Target, RNA polymerase subunit sigma-70 from Pseudidiomarina: MMPDQTQQRYLQLQPHVPGARVLAEQLLNCSQRAADMVQDALEKALTTQHFPAREKTKAWFLQVVRNRCLDELRHLQRLTNDTDLAEPAAETWSAERQQQQNLVQRALAQLSAEQRDLLVLREFNDCSYADIAIIMGIPAGTVMSGLHRARLALRHKLQRQMGVDHEPTN

Starting nanobody (VHH), numbered sequentially along the chain: QVQLQESGGGLVQAGGSLRLSCAASGSGYRFLDTGWYRQAPGKQRELVAVILFGLTVYADSVKGRFTISRDNAKNTVYLQMDSLRPEDTAVYYCNADVGGPGSRDYWGQGTQVTVSS

This is the structural model for those sequences.
């Protein structure tokens, strides 16, 4: 009945797709699954009867994407418990990328999933503390202290990775 | 997509300074992280300095001598290298990871820094 409504929603959501993709990639560690989850979230958003007000659209969409990713993780865990399910090696995210970016990616992998979520939502998606609290389902005070701890943890992990083979002489 | 172009390398005497620049071209992207790597002859590429989620982190071998910075208006990252030593001789590469579709990891072509004793 209203094709302009679908187009209007798409235009509101499109600016947030890159940030949603990064969030999904950090949760799933798989580019293809991340793309699939973001596409699923877009389809849900375009057809829902409860589309949010414009000023809440970013946080709502990121929450939909995050929840879809968490559902996928739970599904994969059930399959792993029932079968030896190996995740396919993503060509770009594969050994070649690991060889070229190993220190930074190893440091990020040593953070908890919650810490990576906080950093991606705050630093890449520019979400407010209040929005992050809603997206992650945690108290607003926890967001601020969690971000502080996540930043310190990341600094520590990076410094350790960078210093292993090249001790300073100064 | 995103293309990275380094500049500012060259030959310098020990104790001298250089400033490397890495300009990013391409629209619609923000850097998730940006950094400088170097590779000396016969050695593996090593991370020298990085800006990641607003944090700056340095390899121990360059702390206090090198400074990484970013000018968001010019979409450019810099490496200020002071008190240079012959051991800093290497090809320096900038690197950026962006949150756009497709490849997330981009490298420049490298710029030679040579520090003579």
């Amino acid at each position: 009945m209203m094709p302009d409504q679908t187009q209007q929603r798409y235009l509101q959501l499109q600016p947030h797709v890159p940030g949603a993709r990064v969030l999904a990639e950090q949760l799933l560690n798989c580019s293809q699954r991340a793309a699939d989850m973001v596409q699923d979230a877009l389809e849900k958003a375009l057809t829902t009867q409860h589309f949010p007000a414009r000023e809440k659209t970013k946080a709502w969409f990121l929450q939909v994407v995050r929840n879809r990713c968490l559902d996928e993780l739970r599904h994969l865990q059930r399959l792993t418990n029932d079968t030896d399910l190996a995740e396919p090696a993503a060509e770009t995210w594969s050994a070649e990328r690991q060889q070229q970016q190993n220190l930074v990616q190893r440091a990020l992998a040593q953070l908890s999933a919650e810490q990576r979520d906080l950093l991606v939502l705050r630093e890449f998606n520019d979400c407010s503390y209040a929005d992050i609290a809603i997206i992650m389902g945690i108290p607003a005070g926890t967001v601020m202290s969690g971000l502080h701890r996540a930043r310190l943890a990341l600094r520590h992990k990076l410094q350790r990775q960078m210093g292993v083979d090249h001790e300073p002489t100064n | 997509q995103v293309q990275l172009q380094e500049s500012g390398g060259g030959l310098v005497q020990a104790g001298g300074s250089l400033r490397l620049s890495c300009a990013a071209s391409g629209s619609g992207y923000r850097f998730l992280d940006t950094g400088w790597y170097r590779q000396a002859p016969g050695k593996q590429r090593e991370l020298v300095a990085v800006i990641l989620f607003g944090l700056t982190v340095y390899a121990d071998s360059v702390k206090g001598r090198f400074t990484i910075s970013r000018d968001n208006a010019k979409n450019t990252v810099y490496l200020q290298m002071d008190s240079l030593r012959p051991e800093d001789t290497a090809v320096y590469y900038c690197n950026a990871d962006v949150g756009g579709p497709g490849s997330r990891d981009y490298w420049g072509q490298g710029t030679q820094v040579t520090v003579s004793s």

All structures and binding changes here are computed predictions for each variant, not measurements.

## Design 1: Leu55Ala

Leu55Ala in CDR2 vs. the starting design: predicted to be far weaker. The leucine lies against Arg151, Leu154 and Arg155 on a target helix, whereas the alanine variant cannot be placed reliably. A methyl group is probably too short to cover that leucine and the arginines' nonpolar stems. The starting sequence remains the working design.

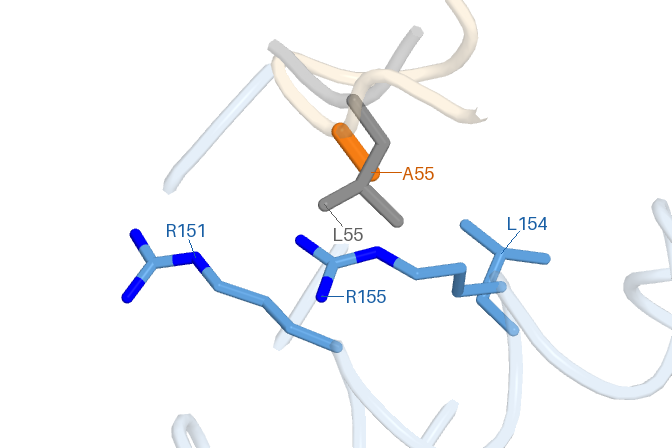
Leu55Ala, with the old side chain in gray, the new one in orange, and target Arg151, Leu154 and Arg155 in blue. In every panel, a dashed line is a polar contact in that particular model; only those that persist from model to model count as bonds in the text.

## Design 2: Phe53Tyr

Predicted annotation for Phe53Tyr in CDR2: affinity-reducing. The phenylalanine sits among target Leu108, Leu119, Val120 and Glu123. With tyrosine, the binding mode is uncertain. The added hydroxyl may be hard to accommodate in this largely nonpolar pocket. The substitution is dropped.

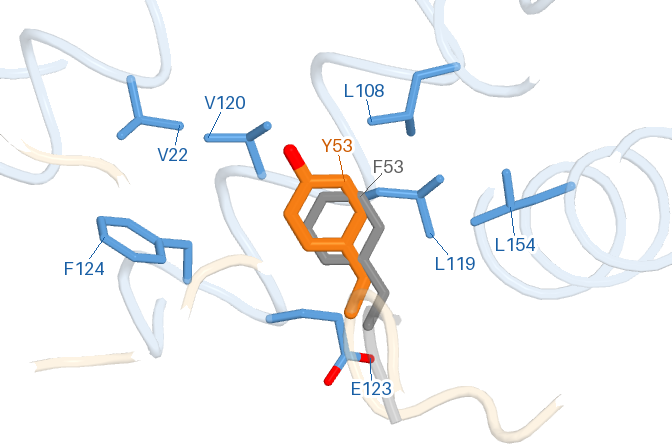
Phe53Tyr among target residues including Leu108, Leu119, Val120 and Glu123.

## Design 3: Phe53Leu

With Phe53Leu introduced, predicted affinity for the target rises. Leucine meets the same target residues as the ring did: Leu108, Leu119, Val120 and Glu123. The contacts alone do not explain the gain, though a smaller aliphatic group may fit between the helices more easily. Leu53 enters the working design.

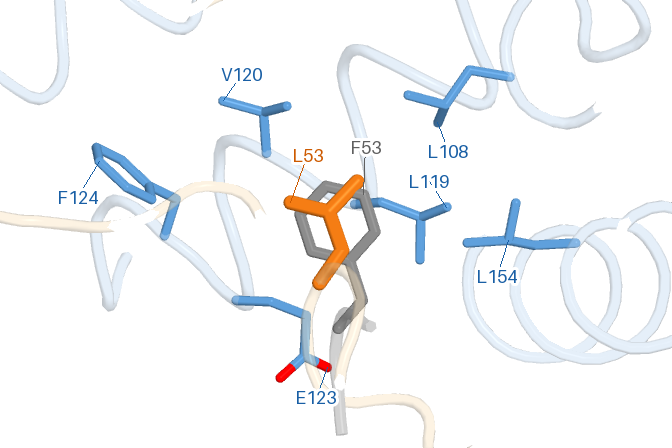
Phe53Leu with target Leu108, Leu119, Val120, Glu123, Phe124 and Leu154.

## Design 4: Asp105Gln

Asp105Gln in CDR3 vs. the working design: about equivalent in predicted binding. The aspartate only grazes target Gln101, and the glutamine is just as loosely associated with target Asn102. Removing the charge seems to matter little at so marginal a contact. The working design is unchanged.

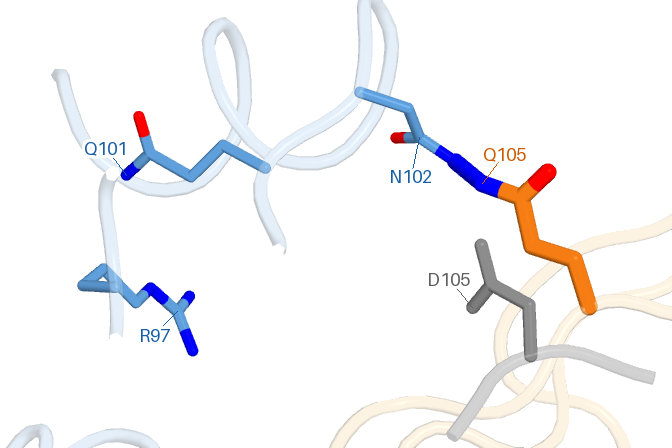
Asp105Gln near target Arg97, Gln101 and Asn102.

## Design 5: Leu53Ile

Predicted annotation for Leu53Ile in CDR2: strongly affinity-reducing. Leucine's fit against target Leu108, Leu119, Val120 and Glu123 gives way to an unreliable complex. Isoleucine is the same size but branches closer to the backbone, which suggests that this pocket is selective for shape. Leu53 stays.

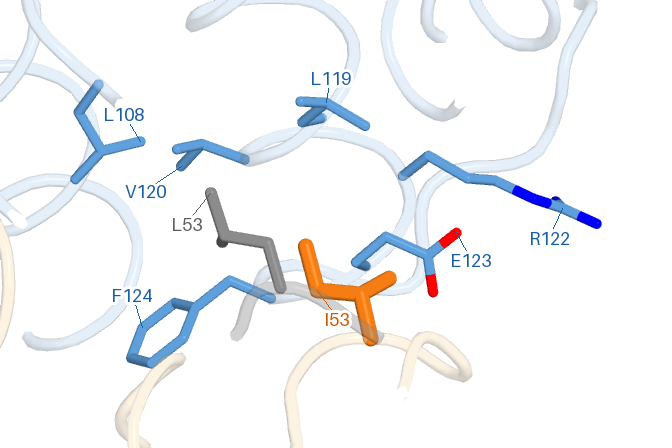
Leu53Ile laid onto the earlier design's pose, beside target Leu108, Leu119, Val120 and Glu123.

## Design 6: Leu53Met

With Leu53Met introduced, modelled affinity falls sharply. No dependable arrangement replaces leucine's packing in the same pocket. Methionine is also nonpolar, but its longer, flexible chain may fill the space less snugly than leucine's forked tip. Leu53 is again retained.

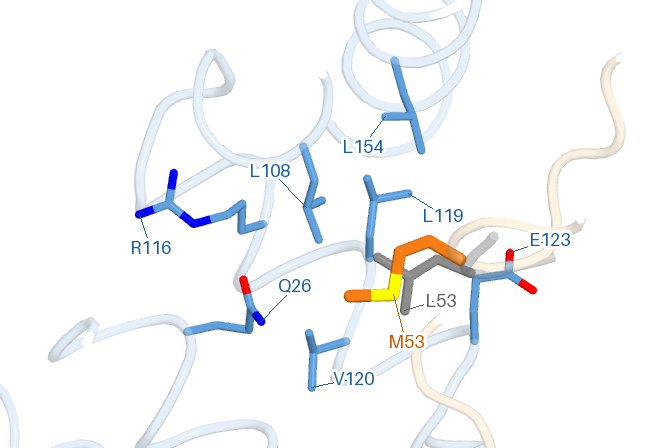
Leu53Met among target residues including Leu108, Arg116, Leu119, Val120 and Glu123.

## Design 7: Phe31Leu, Asn95Asp, Gly99Asp

Phe31Leu in CDR1 with Asn95Asp and Gly99Asp in CDR3, vs. the working design: predicted to be far weaker. Beforehand, Phe31 brushes target Phe124, Gly99 brushes target Glu25, and Asn95 has no consistent partner on the target. The variant's position is too uncertain to interpret. Asp99 might repel Glu25, or the other substitutions might disturb the loops, but their effects cannot be separated. None is kept.

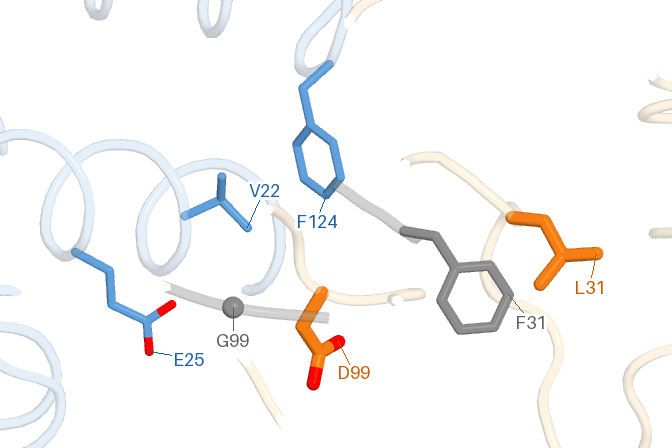
Gly99Asp and Phe31Leu laid onto the earlier design's pose, with target Val22, Glu25 and Phe124.

## Design 8: Pro101Val, Gly102Arg, Asp105Gln

Predicted annotation for Pro101Val, Gly102Arg and Asp105Gln in CDR3: roughly affinity-neutral. Valine loosens the proline's contact with target Asn29. Arg102 rests on target Trp93, where glycine only skimmed target Ser31, and the glutamine firms up a faint contact with target Gln101. Framework Glu46 loses its packing against target His166. Gains and losses may cancel, and the set is not adopted.

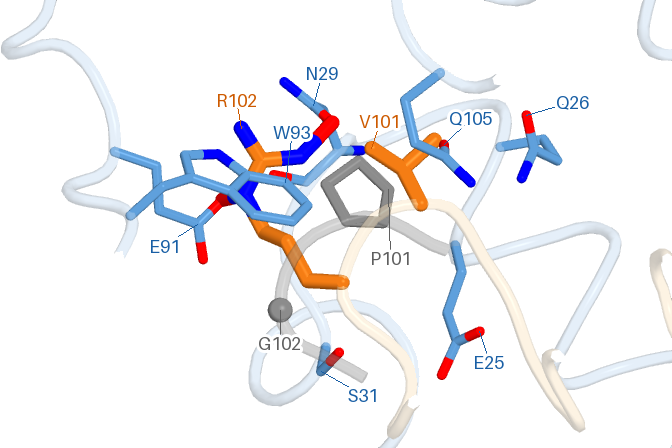
Pro101Val and Gly102Arg near target residues including Asn29, Ser31 and Trp93.

## Design 9: Leu52Val

With Leu52Val introduced in CDR2, predicted affinity rises greatly. Both side chains contact target Val104, Leu108 and Leu154, a hydrophobic patch formed by helices, so no new partner accounts for the gain. Valine is one carbon smaller and may let the loop settle with less crowding. Val52 joins Leu53 in the working design.

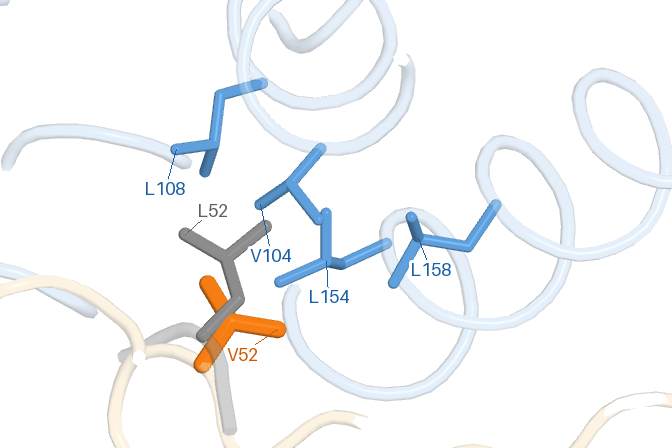
Leu52Val with target Val104, Leu108, Leu154 and Leu158.

## Design 10: Val52Tyr

Val52Tyr vs. the working design: far weaker in the prediction. Tyrosine keeps valine's three hydrophobic partners and hydrogen-bonds to target Gln26, but the binder shifts. Binder Leu32 gains packing against target Phe124, and binder Asp33 trades target Val104 for a salt bridge with target Arg97. Hydrogen bonds are lost from binder Thr56 to target Arg155 and from binder Asp97 to target Gln105. The ring is probably too bulky, and Val52 stays.

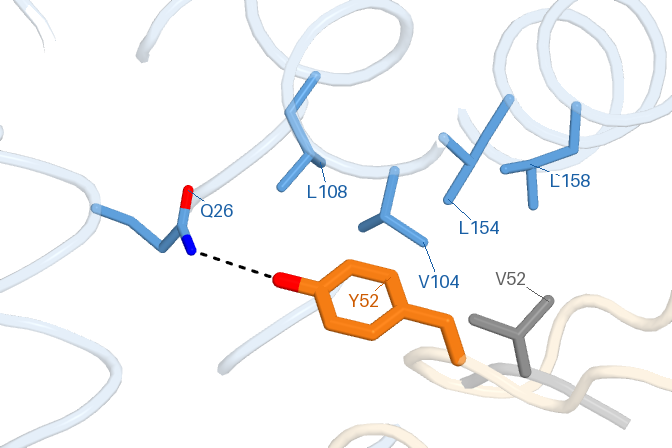
Val52Tyr with target Gln26, Val104, Leu108, Leu154 and Leu158.

## Design 11: Arg30Leu

Predicted annotation for Arg30Leu in CDR1: strongly affinity-reducing. The arginine hydrogen-bonds to the target backbone at Glu123 and Phe124, lies against Phe124, and forms a salt bridge with target Asp126 in the adjoining loop. Leucine can supply neither the charge nor those hydrogen bonds, which likely explains why no convincing complex emerges. Arg30 is retained.

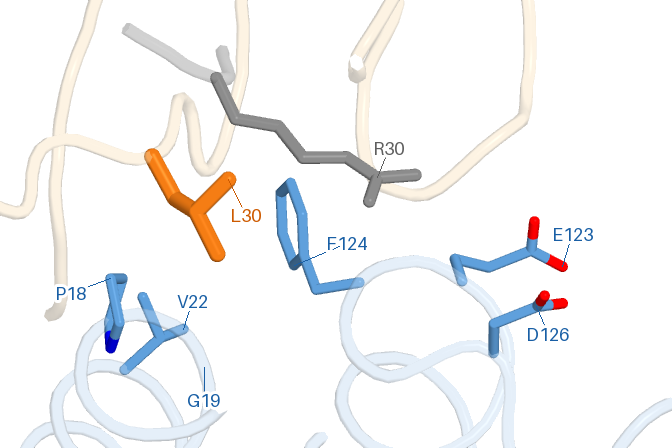
Arg30Leu near target residues including Glu123, Phe124 and Asp126.

## Design 12: Asp33Ser, Pro101Ala, Asp105Gln

With Asp33Ser introduced in CDR1 and Pro101Ala and Asp105Gln in CDR3, computed affinity rises. Ser33 touches target Val104 more lightly than aspartate did, and Ala101, like the proline, only skims target Glu25 and Ser31. The glutamine turns a faint contact with target Asn102 into packing and a hydrogen bond, and binder Asp97 also bonds to Asn102.

These polar links may help, as may removing a charge beside a valine. Asp105Gln alone made little difference in an earlier background, and no single substitution can be credited here. All three are carried forward.

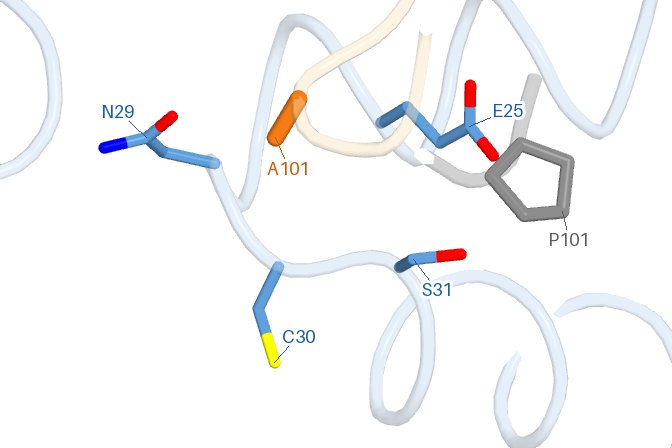
Pro101Ala, with the old binder laid onto the new pose, near target Glu25, Asn29, Cys30 and Ser31.

## Design 13: Tyr58Phe, Asp97Ser, Ser103Leu

Tyr58Phe in CDR2 with Asp97Ser and Ser103Leu in CDR3, vs. the working design: predicted to be stronger. Either ring at 58 only grazes target Met162. Ser97 gives up the aspartate's hydrogen bonds to target Asn102 and Gln105. Binder position 103 goes from brushing target Gln105 to lying against target Glu25, Asn29 and Cys30.

Binder Ala101 and Arg104 gain contacts with target Gln26 and Arg21, respectively, while binder Val57 swaps target Arg155 for Met162. Broader CDR3 packing plausibly outweighs the lost bonds, though no substitution is tested alone. All three enter the working design.

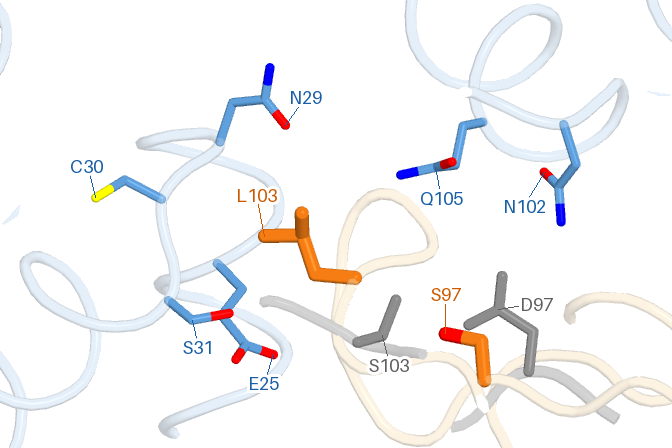
Ser103Leu and Asp97Ser with target Glu25, Asn29, Cys30, Ser31, Asn102 and Gln105.

## Design 14: Ser33Gly, Gly54Val, Gly99Ser

Predicted annotation for Ser33Gly, Gly54Val and Gly99Ser, one in each CDR: strongly affinity-reducing. Position 33 still skims target Val104, position 54 loses its light touch on target Glu123, and position 99 drifts from target Val22 and Glu25 toward Pro18.

The binder moves, picking up nonpolar contacts with target Val22, Leu103 and Phe124. However, its Arg30 loses the bonds to target Asp126 and Glu123, and its Leu53 leaves target Val120. Adding and removing glycines may reshape the loops. The set is discarded.

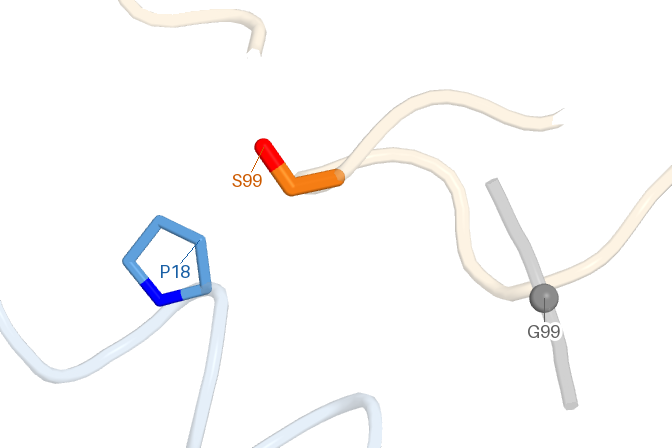
Gly99Ser near target Pro18, with the old binder laid onto the new pose.

## Design 15: Arg104Glu

With Arg104Glu introduced in CDR3, predicted affinity falls. The arginine lies against target Arg21, despite their like charges, and forms a salt bridge with target Glu25. Glutamate could in principle pair with Arg21, but it finds no stable partner, perhaps because Glu25 repels it. CDR3 also loses packing against target Gln26 and Cys30, although CDR2 gains some against target Leu108 and Arg155. Arg104 stays.

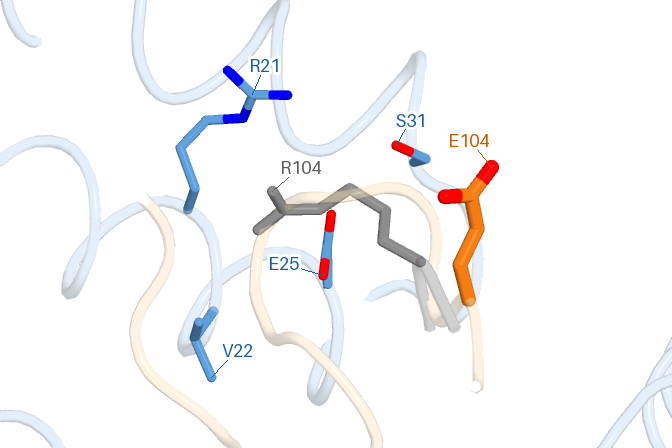
Arg104Glu with target Arg21, Val22, Glu25 and Ser31.

## Design 16: Leu55Phe, Gly100Tyr, Arg104Lys

Leu55Phe in CDR2 with Gly100Tyr and Arg104Lys in CDR3, vs. the working design: predicted to be far weaker. Phe55 retains target Leu154 and Arg155 as partners. Tyr100 keeps glycine's backbone hydrogen bond to target Glu25, spreads over target Glu25, Gln26, Leu108, Arg116 and Val120, and bonds to Arg116.

Lys104, however, holds neither of arginine's partners. Binder Thr56 loses its bond to target Arg155, and binder Ala101 and Leu103 leave target Gln26 and Asn29. The new rings may crowd neighboring contacts, but the cause is not isolated. None is kept.

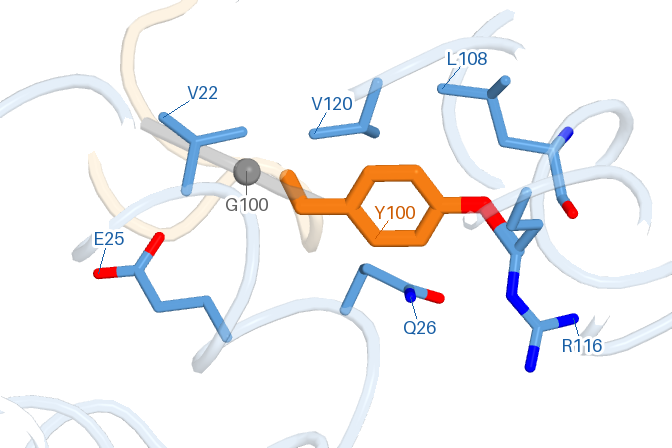
Gly100Tyr with target Val22, Glu25, Gln26, Leu108, Arg116 and Val120.

## Design 17: Gly99Asn

Predicted annotation for Gly99Asn in CDR3: affinity-reducing. Glycine only brushes target Val22 and Glu25, while asparagine presses against Glu25 and hydrogen-bonds to it. In exchange, binder Gly100 loses its own backbone bond to Glu25, and binder Ala101 and Leu103 part from target Gln26 and Asn29. Glycine probably permits a loop shape that serves its neighbors better, and it is retained.

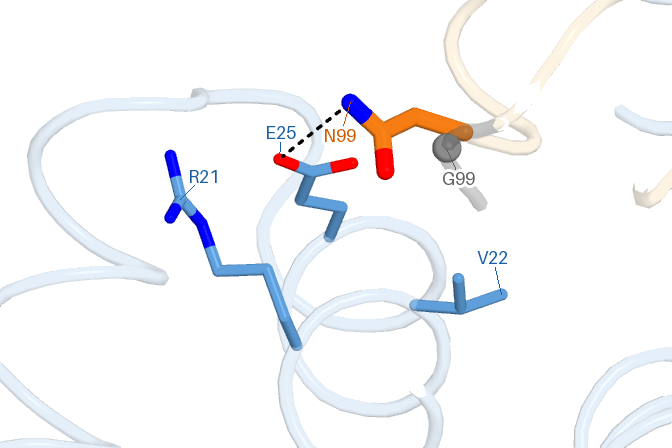
Gly99Asn with target Arg21, Val22 and Glu25.

## The resulting nanobody

Design 13 is the best overall and is predicted to bind far more strongly than the start. It carries Asp33Ser, Leu52Val, Phe53Leu, Tyr58Phe, Asp97Ser, Pro101Ala, Ser103Leu and Asp105Gln.

Final sequence: QVQLQESGGGLVQAGGSLRLSCAASGSGYRFLSTGWYRQAPGKQRELVAVIVLGLTVFADSVKGRFTISRDNAKNTVYLQMDSLRPEDTAVYYCNASVGGAGLRQYWGQGTQVTVSS

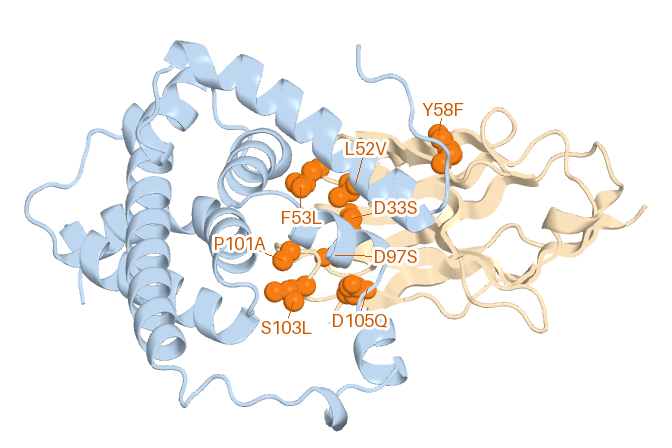
The whole final complex, with the target in pale blue, the binder in pale orange, and side chains that differ from the start as orange spheres.

## What the target wants

The predictions favor closely fitted aliphatic side chains in CDR2: valine at 52 against target Leu154 and Leu158, leucine at 53 against target Leu119, Val120 and Glu123, and leucine at 55 against target Leu154 and Arg155. Binder Leu47 and Val57 extend this surface to target Met162, and the backbone of binder Thr56 bonds to target Arg155.

In CDR1, they favor arginine at 30 to engage target Asp126 and the nearby backbone, with binder Leu32 resting on target Phe124. The favored CDR3 keeps glycine at 99 and a backbone bond from Gly100 to target Glu25, which also pairs with binder Arg104. Three further choices are supported only in combination: alanine at 101 against target Gln26, leucine at 103 against target Glu25, Asn29 and Cys30, and glutamine at 105 bonding to target Asn102 and Gln105.

The predictions disfavor a bulky ring at binder position 52, even close relatives of leucine at 53, truncation at 55, a nonpolar replacement at 30 and charge reversal at 104. In these models, extra contacts often fail to pay when they displace established ones.